# Designing a nanobody against a MarR family regulator

The target is a MarR family transcriptional regulator from Myxococcota.

Target sequence: MSTNDKAVAAHVLRHLARAHAKGRATRLDQLASDIGVRREDVRGVVTSLDAEGHVDARRMRLTMTGFALAASMRECHLASVRIPAPPPSQLHVA

Starting nanobody, numbered sequentially: QVQLQESGGGLVQAGGSLRLSCAASGRTFGLNAMGWFRQAPGKEREFVAAVMWDDGLTYNADSVKGRFTISRDNAKNTVSLQMNSLKPEDTAVYYCAAETRDPRTGRWTLYWGQGTQVTVSS

Structure prediction before any mutation:
């Protein structure tokens, strides 16, 4: 990913993490507007993140590995990566 | 459908080491990644480290970089976390996590272990 794409990807991960924490769907138009870049640029980056298994582009949502990638990016870590609770699917977590 | 069994937690002195392991069993087809998160009392759960199951790419959170090493054994569906140079601020419940993608539907599923306590005394 180019330097510009990495910057856009960091904002995408932060934005999607915030939207996920709020239980809100993210539209491509709104994502582009909020980040301040062209729709085509955001779409390309989201497609790349989906191809890497970090984003589900169909739902505009992070995967678990998307959180792992976001946590490894310094500029995103402190602001965008919040995991308020584990998924309730685990029977052994009491 | 996927069960995760963690082991290796315990009490250790600062500067010491522990090795956590997590084995995935059940329907592990479509396993995409495994990783570790931790949650200290009164704090939010935070990402620790992850490994992609297909290509072995690993990541570590900045707070553990250089001290923790994640590794996998694809044949055994096992992920391990070697924790060196432990500090009291590493004290937390450590949770194994696994993400699968259903190849028929594209569905992502996230599984968690029960958690294992790691306590680092000064």
């Amino acid at each position: 990913m180019s330097t510009n794409d990495k910057a856009v990807a960091a904002h995408v991960l932060r934005h999607l993490a915030r939207a996920h924490a709020k239980g809100r769907a993210t539209r491509l138009d709104q994502l582009a507007s909020d980040i301040g870049v062209r729709r085509e640029d955001v779409r390309g980056v989201v497609t790349s993140l989906d191809a890497e298994g970090h984003v589900d582009a169909r739902r505009m949502r992070l995967t678990m590995t998307g959180f792992a990638l976001a946590a490894s990016m310094r500029e995103c870590h402190l602001a965008s990566v919040r995991i308020p609770a584990p998924p309730p699917s685990q029977l052994h977590v009491a | 459908q996927v069960q995760l069994q963690e082991s290796g937690g315990g009490l250790v002195q600062a500067g010491g080491s522990l090795r956590l392991s997590c084995a995935a069993s059940g329907r592990t087809f479509g396993l995409n990644a495994m990783g570790w998160f931790r949650q200290a009392p009164g704090k939010e759960r935070e990402f620790v480290a992850a490994v992609m199951w297909d290509d072995g790419l690993t990541y570590n959170a900045d707070s553990v970089k250089g001290r923790f090493t994640i590794s996998r054994d694809n044949a055994k569906n096992t992920v391990s976390l070697q924790m060196n140079s432990l500090k009291p601020e590493d004290t937390a419940v450590y949770y194994c996590a696994a993400e699968t993608r259903d190849p028929r539907t594209g569905r992502w599923t996230l599984y968690w272990g029960q958690g294992t306590q790691v306590t680092v005394s000064s």

All structures and binding effects here are computed, with nothing measured.

## The CDR3 loop

The first mutant is L110E in the binder's CDR3. The starting design, our template, has no reliably modelled pose, so L110 has no known contacts. Set against the template, the mutant is predicted to be an equivalent binder. Trading leucine for an acid leaves the pose unresolved.

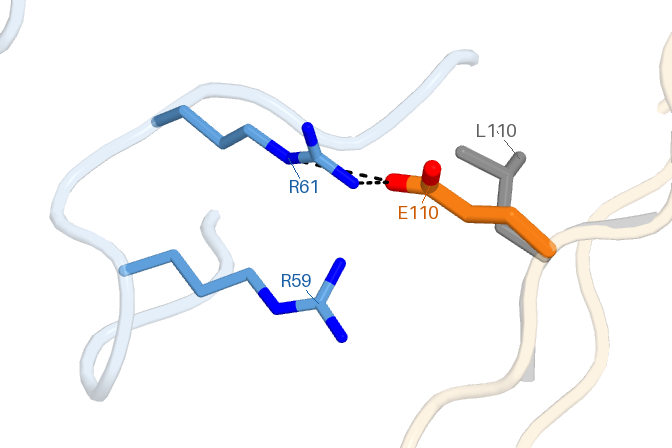
L110E near target R59 and R61, with the old binder overlaid on the new pose (old side chain gray, new orange, target residues blue). Each close-up shows one of several predicted models, with close polar atoms joined by dashes; only those that persist from model to model count as bonds in the text.

T109S removes a methyl group from the neighboring residue, whose partners are also unknown. Predicted affinity is neither gained nor lost, and the binder still has no dependable placement.

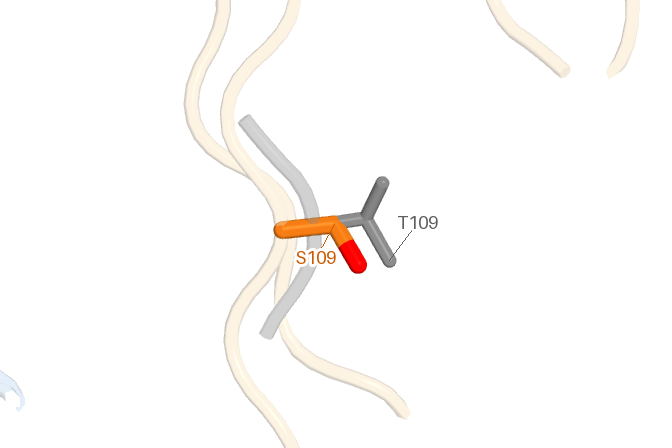
T109S in overlay, with no target residue close enough to draw.

A97V enlarges an alanine at the base of CDR3, again without assignable contacts. The substitution keeps computed binding steady. The added hydrophobic bulk does not settle the pose.

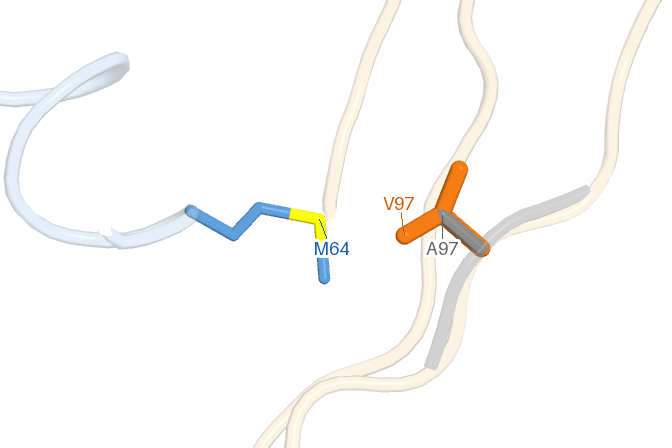
A97V in overlay, with target M64.

R101K swaps one positive side chain of unknown role for another. With it, the complex is expected to be as stable as before, and the docking stays uncertain.

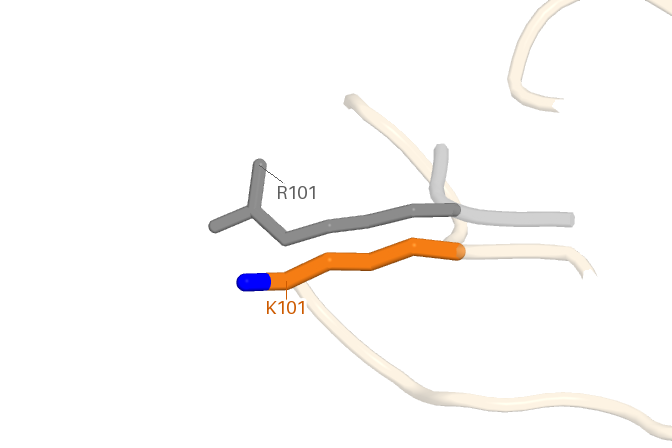
R101K in overlay, with no target residue within drawing range.

A97S gives that same unplaced alanine a hydroxyl. This mutant is modelled as binding about as well as the template. With no trustworthy pose, there are no contacts to interpret.

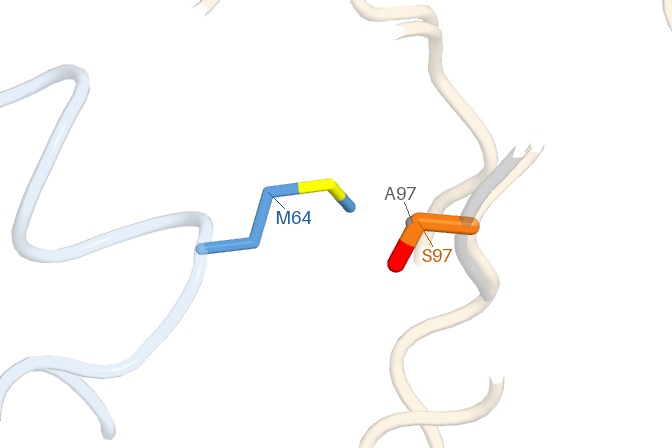
A97S in overlay, with target M64.

## CDR2 together with CDR3

L57R/E99S/L110E changes one CDR2 residue and two in CDR3, none with established contacts. The result is a large gain in predicted affinity, and this becomes the template.

A defined pose now appears. Binder R57 grazes target E52, S99 grazes target M64, and E110 lies lightly against target L62, T63 and M64. Arginine may suit the nearby acid, and removing E99 may spare a charge from burial beside methionine. L110E did nothing detectable alone and the other two are not tested separately, so the credit belongs to the set.

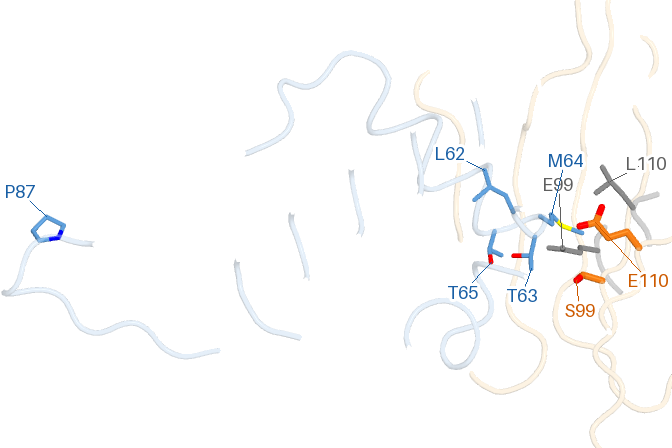
E99S and L110E, with target L62, T63, M64, T65 and P87.

## CDR1 and CDR3 around target M64 and D50

A33V enlarges a CDR1 alanine that just brushes M64 and T65, on a target helix. It lowers predicted binding.

Valine packs against both residues, but the binder shifts. Binder F37 and F47 gain packing on target F67 and A71, while binder D62 comes near the like-charged target E75. Binder Y59 leaves target L69, R101 loses its salt bridge to target D50, and T105 loses a backbone hydrogen bond to target R58. The branched side chain probably improves its own contact at the expense of the wider fit.

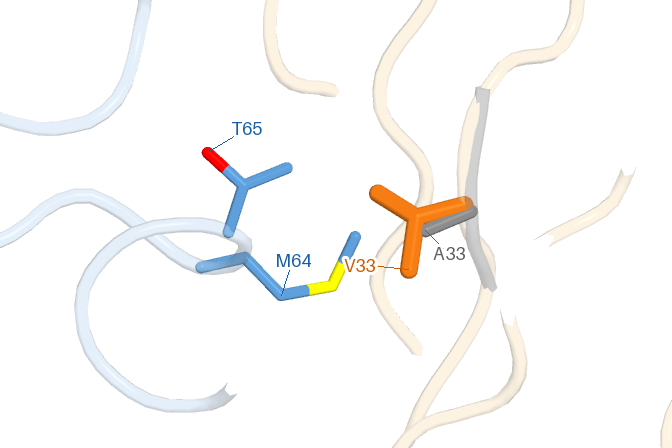
A33V in overlay, with target M64 and T65.

A33S makes a smaller change to the same lightly touching alanine. The complex is expected to be as stable as before. Serine keeps the slight contacts with target M64 and T65, presumably because it is close to alanine in size. The template keeps A33.

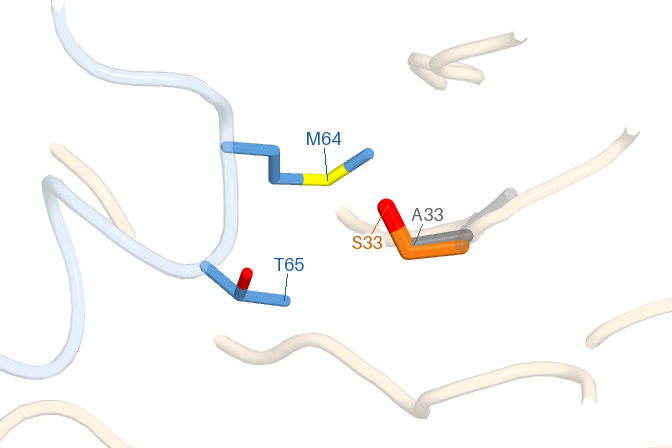
A33S, with target M64 and T65.

G35M puts a long side chain on a CDR1 glycine that skims target M64. Compared with the template, this is predicted to be a much weaker binder. The pose is no longer reliable. A likely explanation is that the glycine leaves room for target M64, which another methionine would crowd.

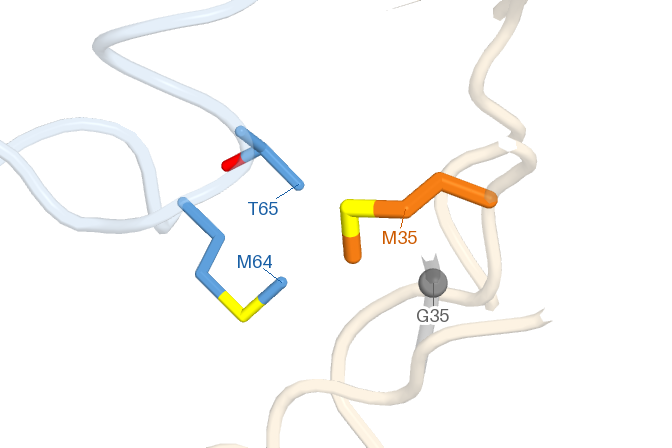
G35M, with target M64 and T65.

A33G removes the methyl group that brushes target M64 and T65. Predicted affinity is lost.

Glycine still lies near both. Binder N32 gains a hydrogen bond to target T65, and F37 and F47 gain the same packing as with valine, but the binder's Y59 contact with target L69 and T105 bond to target R58 disappear again. Position 33 seems to want a small side chain: valine may be too bulky and glycine too flexible.

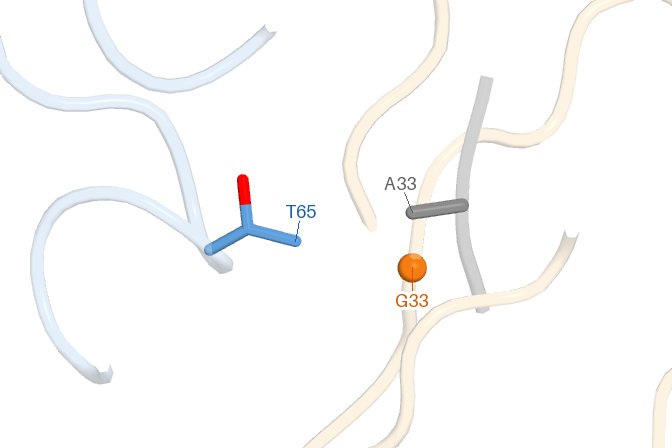
A33G, with target T65.

A33H/M34L/R101F replaces two CDR1 residues in slight contact with target M64 (A33 also brushes T65) and the arginine that pairs with target D50. Together they sharply lower computed binding, and no dependable pose remains. Histidine may crowd position 33 and phenylalanine cannot make the salt bridge, but the three effects cannot be separated.

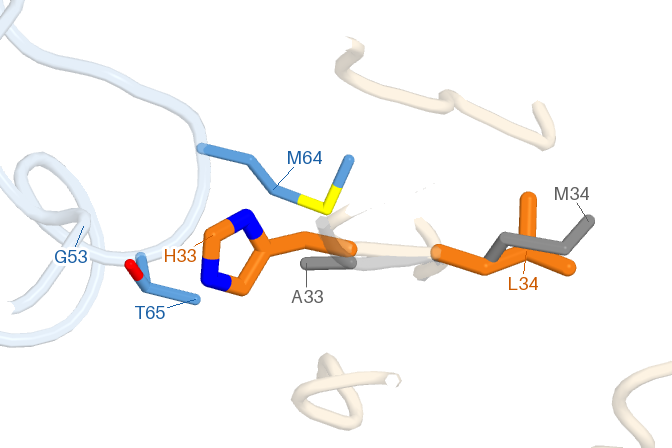
A33H and M34L laid onto the template's pose, with target G53, M64 and T65.

R101K returns, now in a template where R101 forms a salt bridge with target D50. The complex is predicted to be more stable, and the mutant becomes the template.

Lysine keeps the salt bridge, so the contacts do not explain the gain. The same substitution was neutral in the starting design, a reminder that its effect depends on the rest of the binder.

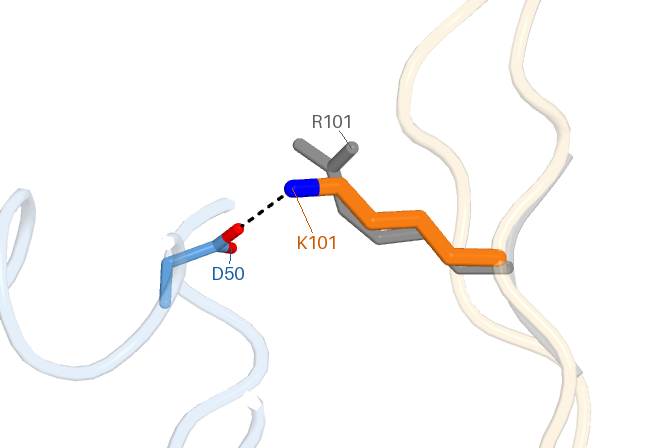
R101K, with target D50.

## CDR1 and CDR3 around target A51 to G53

M34W enlarges a CDR1 methionine that only grazes target M64. The mutant is modelled as a far weaker binder than the template.

Tryptophan makes no closer contact, and the pose moves. Binder N32 packs on target T65 and A33 on target M64 and T65, while Y59 leaves target T65 and W108 loses a hydrogen bond to target D50. Position 34 usually points into a nanobody's core, so the large ring may distort the loop from within.

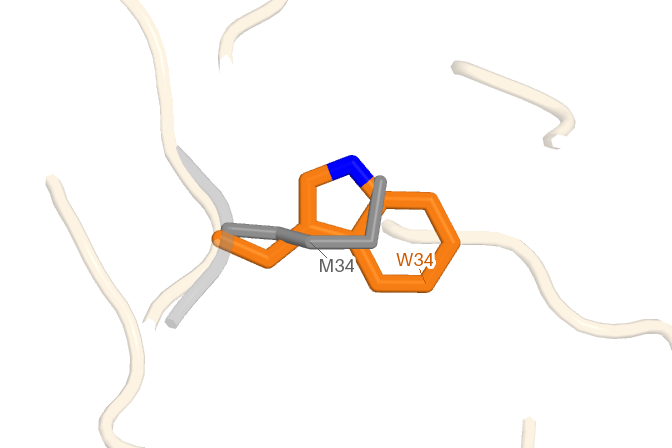
M34W in overlay, with no target residue near enough to show.

N32M replaces a CDR1 asparagine in light contact with target G53. Predicted affinity rises greatly, and this mutant is the new template.

Methionine itself only brushes target E52, but the binder repositions. In its framework, F37 packs on target F67, E44 packs on target G23, and R45 makes a backbone hydrogen bond to target H20. The binder gives up Y59 packing on target T65, along with the K101 salt bridge and a W108 hydrogen bond to target D50. The gain probably comes from this broader framework engagement, though how methionine promotes it is unclear.

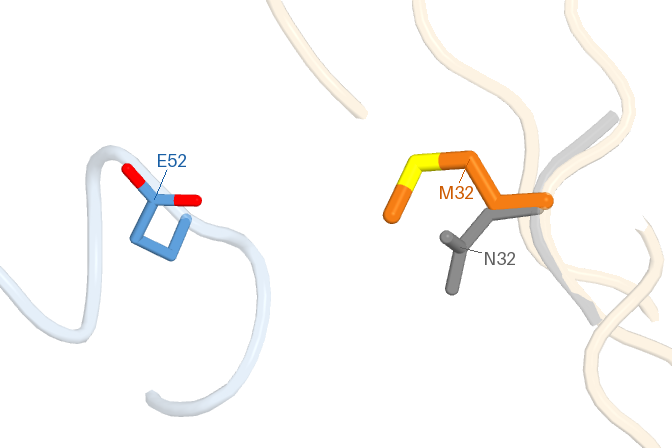
N32M in overlay, with target E52.

K101R restores arginine where lysine now just skims target A51. It keeps predicted binding steady, so the template retains lysine. Arginine hydrogen-bonds to the backbone of target A51 and E52, perhaps gaining only enough to offset the cost of desolvating and immobilizing it.

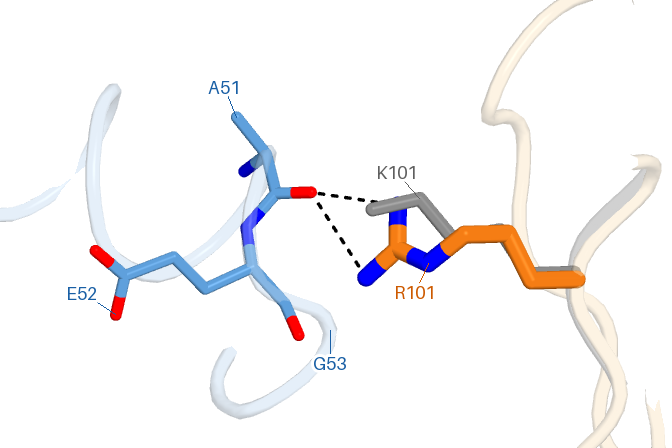
K101R, with target A51, E52 and G53.

L31I/K101R/G106L combines that swap beside target A51 with changes to a CDR1 leucine and a CDR3 glycine, neither in lasting contact with the target. The complex is expected to be much less stable.

I31 and L106 make no lasting contact either, and R101 only grazes target A51. Elsewhere, binder A97 leaves target M64, and W108 loses both its hydrogen bond to the target D50 backbone and its packing on target V55. Since K101R alone was neutral, suspicion falls on the other two or on the combination. Replacing glycine could reshape CDR3 and displace W108, but no mutant isolates that effect.

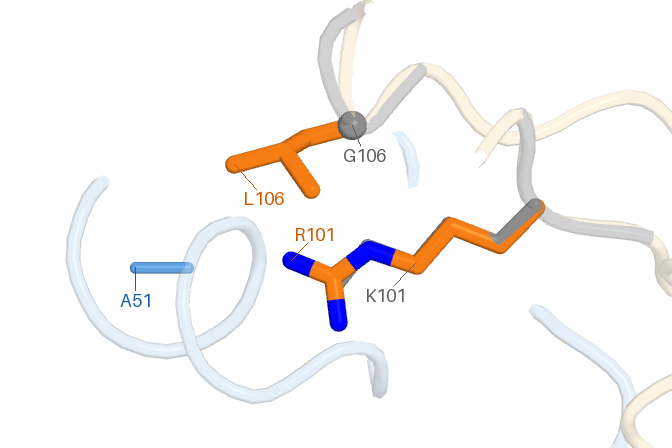
K101R and G106L in overlay, with target A51.

L31I/M32N/T109S changes the methionine brushing target E52 and two residues without persistent contacts. Set against the template, it is predicted to be a weaker binder.

N32 returns to target G53, while I31 and S109 stay out of contact. The pose shifts, restoring binder Y59 on target T65 and the K101 and W108 bonds to target D50. Binder E44, R45 and F47 lose their contacts with target G23, H20 and F67, respectively. This largely mirrors N32M and suggests the reversion is responsible, although the other substitutions may contribute.

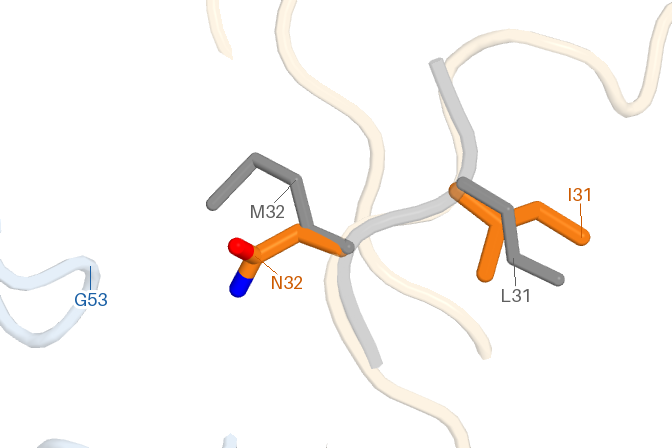
M32N and L31I in overlay, with target G53.

## The whole interface

The best design carries N32M/L57R/E99S/R101K/L110E. It has a confidently modelled interface and is predicted to bind far better than the start.

Final sequence: QVQLQESGGGLVQAGGSLRLSCAASGRTFGLMAMGWFRQAPGKEREFVAAVMWDDGRTYNADSVKGRFTISRDNAKNTVSLQMNSLKPEDTAVYYCAASTKDPRTGRWTEYWGQGTQVTVSS

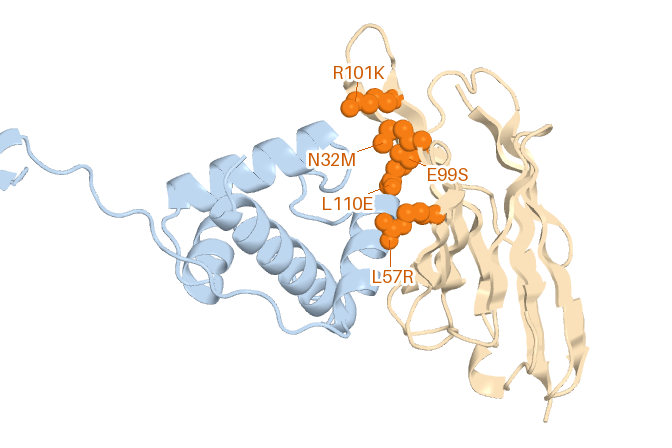
The final complex, with the target pale blue, the binder pale orange and the substituted side chains as orange spheres.

The predictions favor a broad hydrophobic and aromatic surface against the target helix running from M64 to R74. Binder F37, A50 and A97 surround target M64, and binder M52 packs on target T65. Binder F37 and F47 share target F67, F47 also covers target A68 and A71, and Y59 lies on target A68, L69 and S72.

In CDR3, the models favor the large ring of W108, which packs on target G53, V55, D56 and T63 and hydrogen-bonds to the D50 backbone. Binder E110 packs on target T63 and bonds to the M64 backbone. At the edges, binder E44 and R45 reach target G23 and H20. Complementary charges pair binder D62 with target R74 and binder K65 with target E75, although D62 also sits near that acid.

Among the other binder positions tested, the predictions favor methionine at 32 and 34, alanine or serine at 33, glycine at 35, and lysine or arginine at 101, with R57, S99 and E110 kept as a set. They disfavor added bulk at 33 to 35, glycine at 33, and changes that pull W108 off the target. They also favor judging the whole fit, since an extra contact or a recovered salt bridge can come with weaker computed binding.